# Mutational analysis of a nanobody designed against holo-[acyl-carrier-protein] synthase

The target was bacterial holo-[acyl-carrier-protein] synthase.

Target sequence: MIVNVGLDMIEVARIRHALEDRAIGRRFRARVYTKKEIEYCEGKQQGKYESYAGRFAVKEAVMKALGRGWGSKVSWQEIEALPSPGGKPEIYLHNKTSAFARQLGIKHWSLSITHTESYAMAYVIALGD

Starting nanobody, numbered sequentially along the chain: QVQLQESGGGLVQPGGSLRLSCAASGDISNIIDVGWYRQAPGHQRELVAVKASSGGAKYTESVKGRFTISRDNARKMVYLQMNSLKPEDTAVYYCNAFKVDFSRGGVSLEDYWGQGTQVTVSS

Computed backbone of the complex, before any changes:
Amino acid sequence: MIVNVGLDMIEVARIRHALEDRAIGRRFRARVYTKKEIEYCEGKQQGKYESYAGRFAVKEAVMKALGRGWGSKVSWQEIEALPSPGGKPEIYLHNKTSAFARQLGIKHWSLSITHTESYAMAYVIALGD
Amino acid sequence: QVQLQESGGGLVQPGGSLRLSCAASGDISNIIDVGWYRQAPGHQRELVAVKASSGGAKYTESVKGRFTISRDNARKMVYLQMNSLKPEDTAVYYCNAFKVDFSRGGVSLEDYWGQGTQVTVSS
């Protein structure tokens, strides 16, 4: 059963500008992305900023599917998008965010990420039994 | 809160020049890019130029080589120098600031807009 859906699109350039900003770039990276996500994105020879933007879009899409904005029970770092062993990106929820999703009856997530040079987009489906 | 106020619009003949100004005030910390957008009657607002805090600038194709975005951090000003103006450039021009907010231990991406200044290029 579909519990909810979330969609987000973000300009790659805006994520690049945030990450490259000398005053706030380090804090932006640390607040939004997990260590594993940073390692994955930084390990790419090409498409680094598209990968960061894609993960940003995933986190936004998940927050929308959970019906949350700022000041909620949902945290950026508790939503993680990493490749599965088969290479496809998967969503992992942690801590309070995971507990909240279970409270809503969510058991699984389906995720699709795409990007162009200019935009990254993520579509998520929250699934229950 | 960021407040933006545009000025410098007006009536100009084709081929003429205008310089738009945008004064920023309020909590201007963590603005990561600034931009100019425009909206003609019956059209959607479109990007004209954007400048990142890191120094890079991008322009929509129809204004490349004619318009220049610049920033004066000491005066908290953003400018758009508009040269070789055409009737197609007639629009209300809006200043934009894109800000990252770290309140509450999270991150939010915020857009702030000015009220607009009219540019009219009469043939």
């Amino acid at each position: 059963m579909i519990v909810n859906v979330g969609l987000d699109m973000i300009e790659v350039a805006r994520i690049r500008h945030a990450l490259e900003d000398r005053a706030i770039g380090r804090r932006f990276r640390a607040r939004v992305y997990t260590k594993k996500e940073i390692e994955y994105c930084e390990g790419k020879q090409q498409g680094k900023y598209e990968s960061y933007a894609g993960r940003f879009a995933v986190k936004e899409a998940v927050m929308k599917a959970l019906g949350r904005g700022w000041g909620s029970k949902v945290s950026w770092q508790e939503i993680e998008a990493l490749p599965s062993p088969g290479g496809k990106p998967e969503i992992y929820l942690h801590n309070k965010t995971s507990a909240f999703a279970r409270q809503l009856g969510i058991k699984h997530w389906s995720l699709s990420i795409t990007h162009t040079e200019s935009y990254a987009m993520a579509y998520v489906i929250a699934l229950g039994d | 809160q960021v407040q933006l106020q545009e000025s410098g619009g007006g009536l100009v003949q084709p081929g003429g020049s205008l310089r738009l100004s945008c004064a920023a005030s309020g909590d201007i910390s963590n603005i990561i890019d600034v931009g100019w957008y425009r909206q003609a009657p019956g059209h959607q607002r479109e990007l004209v130029a954007v400048k990142a805090s890191s120094g890079g600038a991008k322009y929509t194709e129809s204004v490349k080589g004619r318009f220049t975005i610049s920033r004066d951090n000491a005066r908290k000003m953003v400018y758009l120098q508009m040269n070789s103006l055409k009737p197609e450039d007639t629009a209300v021009y809006y200043c934009n600031a894109f800000k990252v907010d770290f309140s509450r231990g999270g991150v939010s991406l915020e857009d702030y807009w000015g009220q607009g200044t009219q540019v009219t290029v009469s043939s």

All structures and outcomes described here were computed, and none rests on a binding measurement.

## The CDR3 loop

The mutation G105E, in the binder's CDR3, outperformed the starting design in silico. Glycine had only grazed target R31. Glutamate lay against target S72, formed a salt bridge with K96 and shared a main-chain hydrogen bond with W76. Nearby, binder V107 reached target F56, and the backbone hydrogen bond to target R31 passed from binder F102 to S103. The gain may have come from the new side-chain contacts or from a less flexible loop. This variant became the baseline.

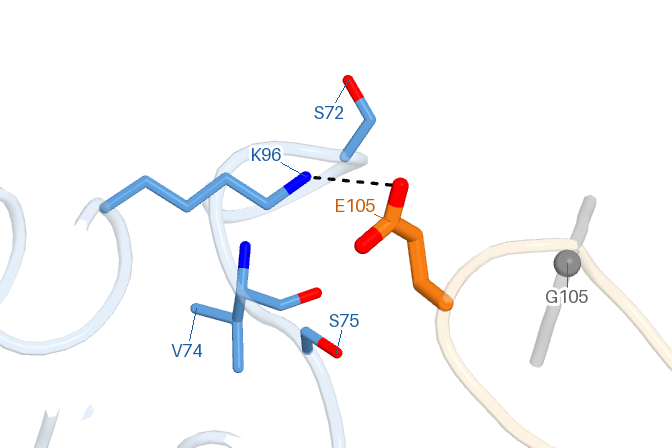
G105E near target S72, V74, S75 and K96, with the old binder laid onto the new pose, the old side chain in gray, the new one in orange and target residues in blue. Here and below, any dashes link polar atoms that lie close in one sampled model; a bond that most other predictions lack is treated as absent in the text.

Combining V107F and L109D in CDR3 gave a variant that underperformed the baseline by a wide margin. Binder V107 had nestled among target F28, R31, V32, F56 and W76, and binder L109 had rested on F56. The variant could not be placed reliably on the target, so its contacts were unknown. A bulky ring may have crowded this largely hydrophobic patch, and a carboxylate would be costly to bury there, but the two effects were not separated.

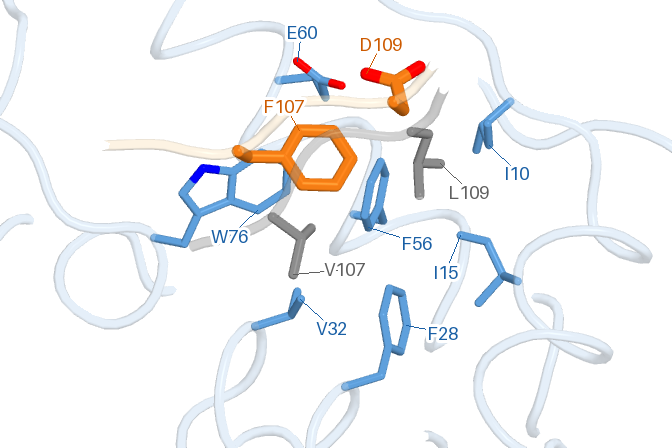
V107F and L109D, laid onto the earlier design's pose, with target residues including F28, V32, F56 and W76.

V107P also underperformed severely in silico. Proline kept contact with target F28, R31 and V32 but lost F56 and W76, and binder E105 lost its main-chain bond to target W76. Proline is nonpolar like valine, but it restricts the backbone and lacks an amide hydrogen, so the loop's shape probably mattered along with its hydrophobicity.

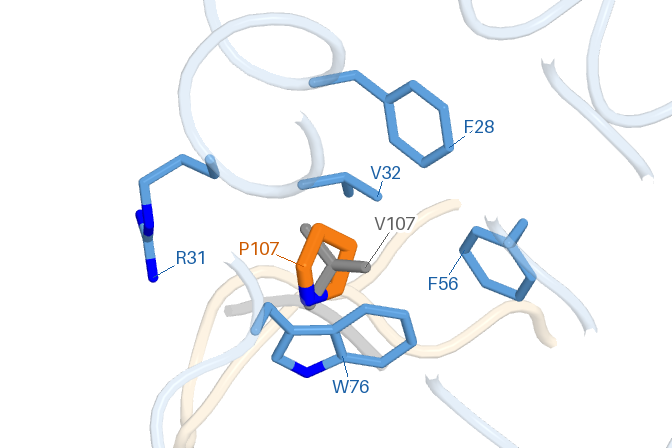
V107P with target F28, R31, V32, F56 and W76.

## Around target R14 and H17

With the CDR3 mutations F98K and D111W, the design fell far below the baseline. Lysine lay along target R14, as phenylalanine had, but brought a positive charge close to it. Tryptophan gave up the aspartate's salt bridge to R14 and found no lasting contact. Together, the changes probably made the surroundings less hospitable to this arginine.

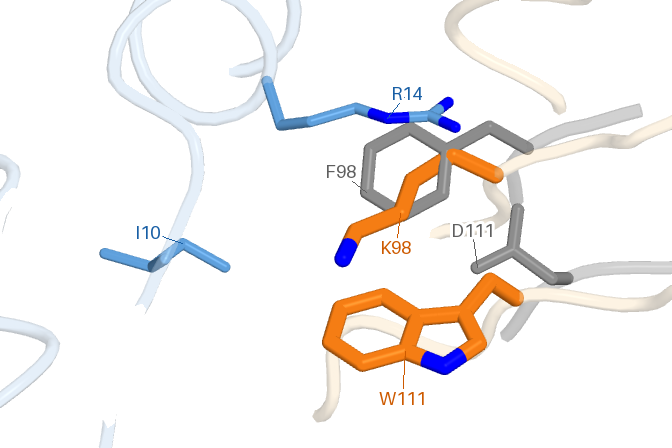
F98K and D111W with target I10 and R14.

In CDR1, I32H alone underperformed heavily in silico. Isoleucine had fitted among target H17, A18, D21 and I24, whereas the histidine variant yielded no dependable model of the complex. A flat, polar ring was presumably a poor substitute for a branched aliphatic side chain in this niche.

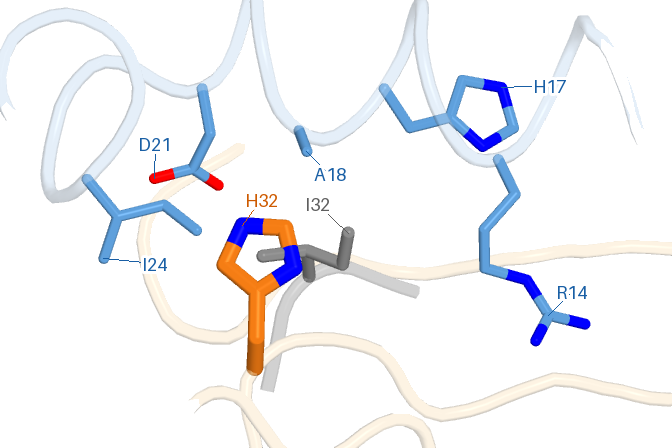
I32H with target R14, H17, A18, D21 and I24.

The CDR3 pair F98L and R104Y performed on a par with the baseline and was not kept. Leucine preserved the contact with target R14, suggesting that binder position 98 did not need an aromatic ring. Binder R104 had only brushed target R31, and tyrosine made no persistent contact. The hydrogen bonds from binder N96 to target R14 and from binder E105 to target W76 disappeared without an evident net cost.

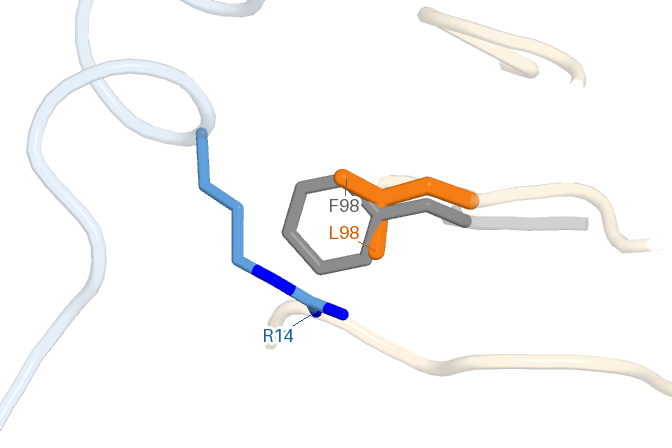
F98L beside target R14.

## The tip of CDR3

F102L underperformed the baseline in silico. Leucine touched the same target residues as phenylalanine, namely I24, R27, F28 and R31. However, backbone bonding to R31 shifted from binder S103 to positions 102, 104 and 106, binder E105 lost its bond to target W76, and binder V107 left target F56. The smaller side chain may have filled the site less well and let the loop rearrange.

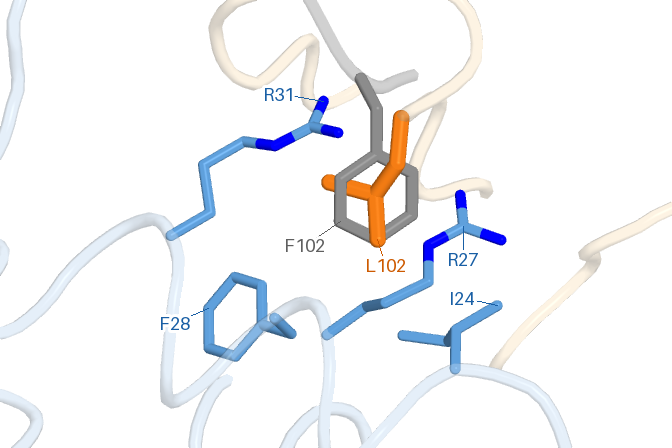
F102L with target I24, R27, F28 and R31.

E105I roughly matched the baseline, so glutamate stayed. Isoleucine exchanged the contact with target S72 and the salt bridge to K96 for contacts with W70 and V74, while keeping the main-chain bond to W76. The salt bridge therefore appeared replaceable.

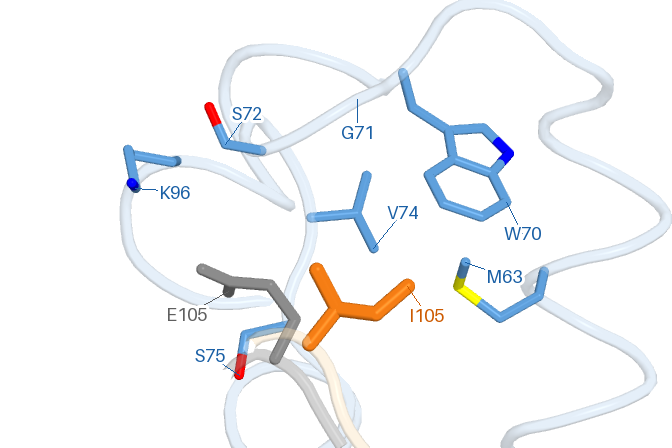
E105I with target residues including W70, S72, V74 and K96.

Introducing R104W with E105S likewise made little difference in silico, and neither was retained. Tryptophan leaned on target S72, in place of the arginine's faint contact with R31. Serine touched target S75 and kept the main-chain bond to W76. Since designs with charged, hydrophobic and small polar residues at binder position 105 fared alike, the earlier gain may have owed more to replacing glycine than to any particular side chain.

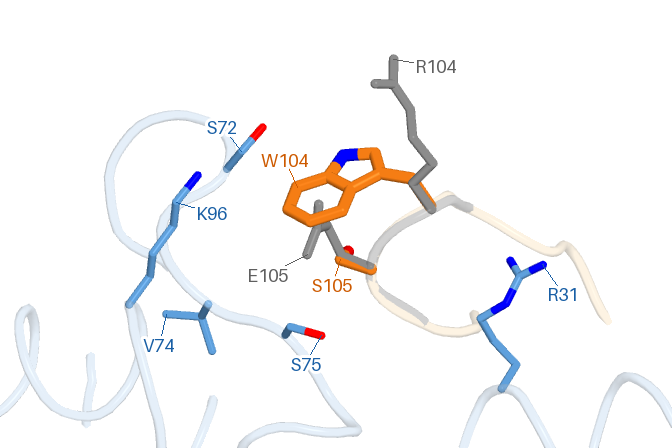
R104W and E105S with target R31, S72, V74, S75 and K96.

## CDR2 and the CDR3 stem and tip

A variant carrying A57P in CDR2 and F98N in CDR3 outperformed the baseline in silico. Asparagine stayed against target R14 and added a hydrogen bond that phenylalanine could not offer, although binder N96 and D111 lost their links to that arginine. Neither alanine nor proline at position 57 held a steady contact, but binder S54 gained a hydrogen bond to the backbone of target E20. A polar partner for R14, a stiffer CDR2 or both could explain the result. Both mutations joined G105E in the new baseline.

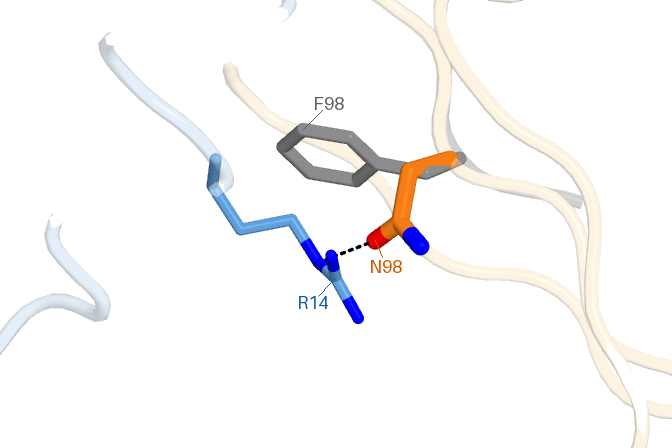
F98N beside target R14.

Against this baseline, S53Y in CDR2 with G106I in CDR3 underperformed markedly. Tyrosine lost the serine's hydrogen bond to target D21 and scarcely reached that residue. Isoleucine pressed against target M63 and W76, where glycine had only skimmed R31 and W76. Backbone bonds to target R31 were redistributed, and binder N98 lost its hydrogen bond to target R14. The added hydrophobic contact apparently could not offset the lost polar bonds or possible strain in the loop.

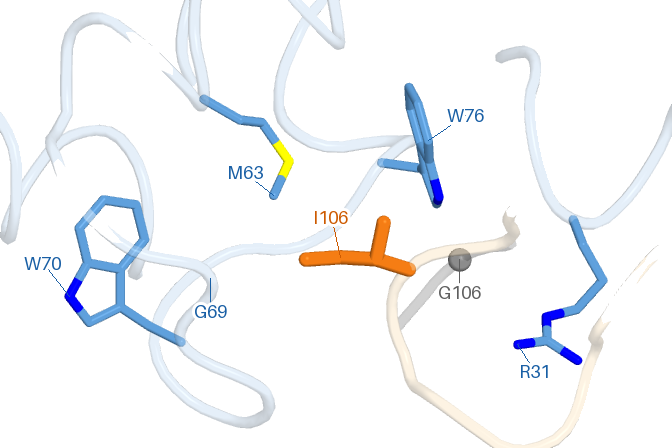
G106I with target R31, M63, G69, W70 and W76.

## The hydrophobic patch around target F28 and F56

D33L in CDR1 together with F102E in CDR3 greatly underperformed in silico. In the baseline, binder D33 formed a salt bridge with target R14 and a hydrogen bond with H17, while binder F102 covered target I24, R27, F28 and R31. No trustworthy arrangement emerged for the variant. Either mismatch could have contributed, since a nonpolar residue replaced a polar partner and a charge replaced a well-packed ring.

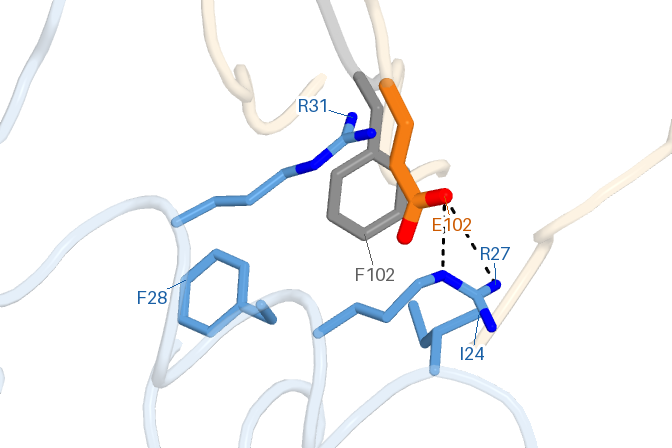
F102E from the double mutant, with target I24, R27, F28 and R31.

On its own, F102E still fell far short of the baseline. Glutamate formed salt bridges with target R27 and R31 but lost I24 and F28. Along the loop, binder E105 lost its bond to target W76 and binder V107 lost target F56. Charge pairing seemed unable to replace nonpolar packing here. Because this mutation sufficed for a large loss, the cost of D33L remained unknown.

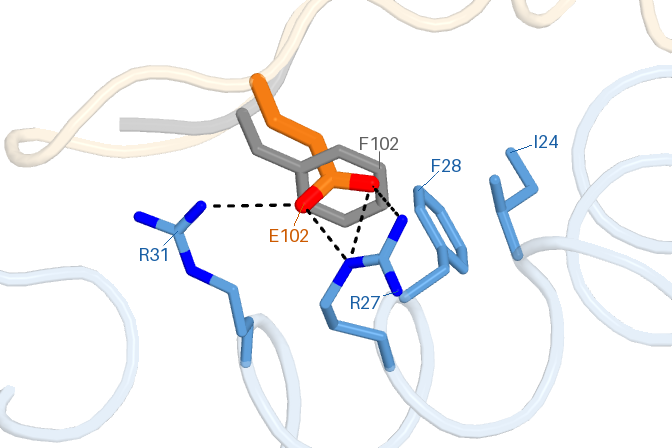
F102E alone, with target I24, R27, F28 and R31.

The CDR3 mutation L109N underperformed sharply in silico. Leucine had rested on target F56, whereas asparagine made only a glancing contact with R14. That arginine lost its hydrogen bond to binder N98 and regained N96 and D111 as partners. As leucine and asparagine are similar in size, the loss of hydrophobic contact was the likely cause.

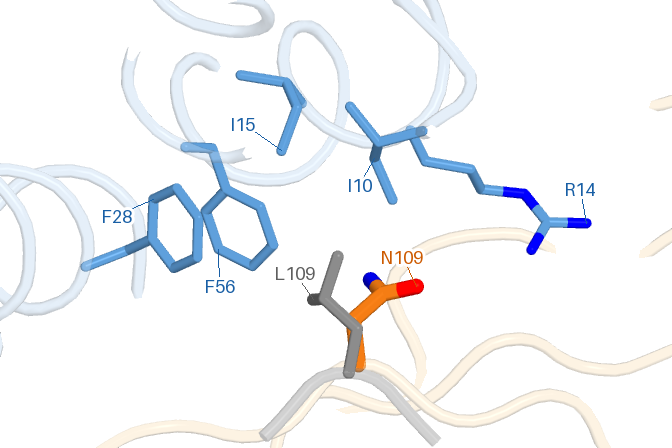
L109N with target I10, R14, I15, F28 and F56.

## Target H17 and the adjoining loop

A52R, in CDR2, underperformed the baseline. Like alanine, arginine touched target H17, and it added a salt bridge to E20, but its charge came close to target R16. Binder D33 lost its salt bridge to target R14, N98 lost its hydrogen bond there, and binder S54 switched from the backbone of target E20 to that of R22. Repulsion and extra bulk may have outweighed the new ion pair.

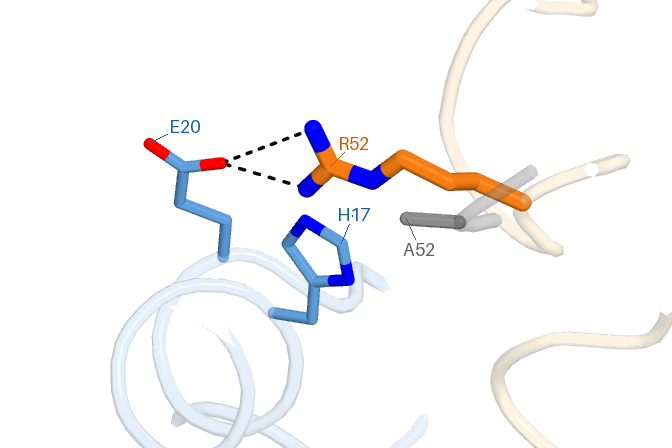
A52R with target H17 and E20.

Pairing I32L in CDR1 with S54M in CDR2 also underperformed in silico. Leucine retained the contacts with target H17, A18, D21 and I24, while methionine traded the serine's hydrogen bond to the target E20 backbone for contact with R22. Target R14 lost its salt bridge to binder D33 and its hydrogen bond to N98, engaging binder L109, E110 and D111 instead. The altered polar bonds offered a plausible explanation, though a poorer fit of leucine could not be excluded.

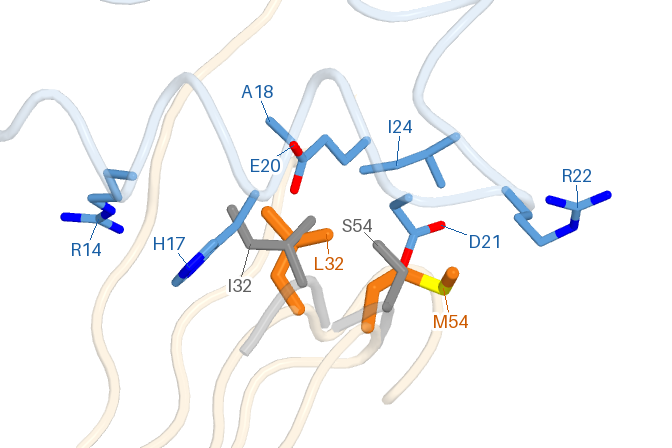
I32L and S54M with target residues including H17, E20, D21, R22 and I24.

When A52R was combined with F102M in CDR3, the variant underperformed by a large margin. Arginine again paired with target E20 near R16, now also hydrogen bonding to H17, and the bonds from binder D33 and N98 to target R14 were again lost. Methionine kept target I24, R27 and F28 but lacked the ring's contact with R31. The deficit exceeded that of A52R alone, suggesting that F102M added a cost of its own.

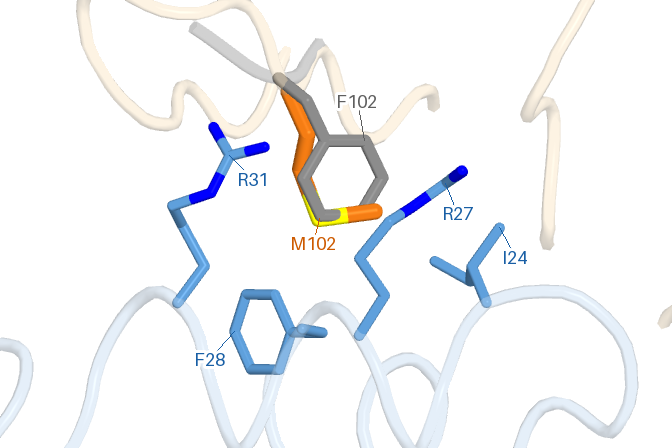
F102M with target I24, R27, F28 and R31.

## The interface as a whole

The best design carried A57P, F98N and G105E. It far outperformed the starting nanobody in silico, and its interface was predicted with confidence.

Final sequence: QVQLQESGGGLVQPGGSLRLSCAASGDISNIIDVGWYRQAPGHQRELVAVKASSGGPKYTESVKGRFTISRDNARKMVYLQMNSLKPEDTAVYYCNANKVDFSREGVSLEDYWGQGTQVTVSS

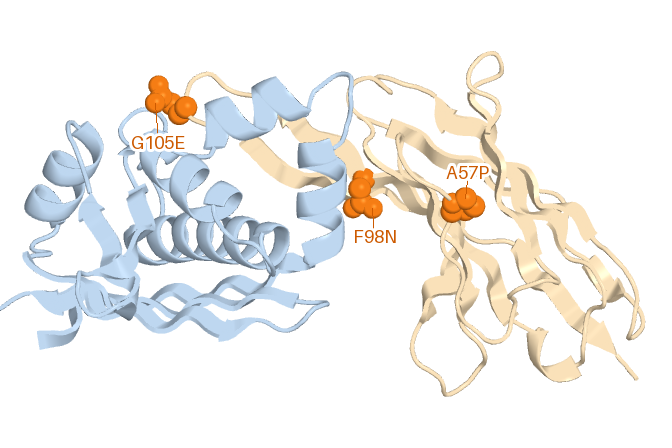
The final complex, with the target in pale blue, the binder in pale orange and the side chains that differ from the start as orange spheres.

The predictions favored a hydrophobic CDR3 face over target I24, F28, V32, F56 and W76, with phenylalanine at binder position 102, valine at 107 and leucine at 109. In CDR1, they favored the aliphatic I32 against target H17, A18, D21 and I24. Around this core, the best model placed binder D33 and N98 as polar partners of target R14, and the small hydroxyl side chains of S53 and S54 beside target D21 and the E20 backbone, although no variant isolated these contributions. Binder positions 104 and 105 tolerated varied chemistry, with each residue tried at 105 appearing preferable to glycine.

The predictions disfavored a charged or aliphatic side chain at binder position 102, proline at 107, and polar residues at 32 or 109. Variants that added positive charge near target R14 or R16 also fared poorly. Overall, they favored preserving the hydrophobic core and its neighboring hydrogen bonds over gaining salt bridges at their expense.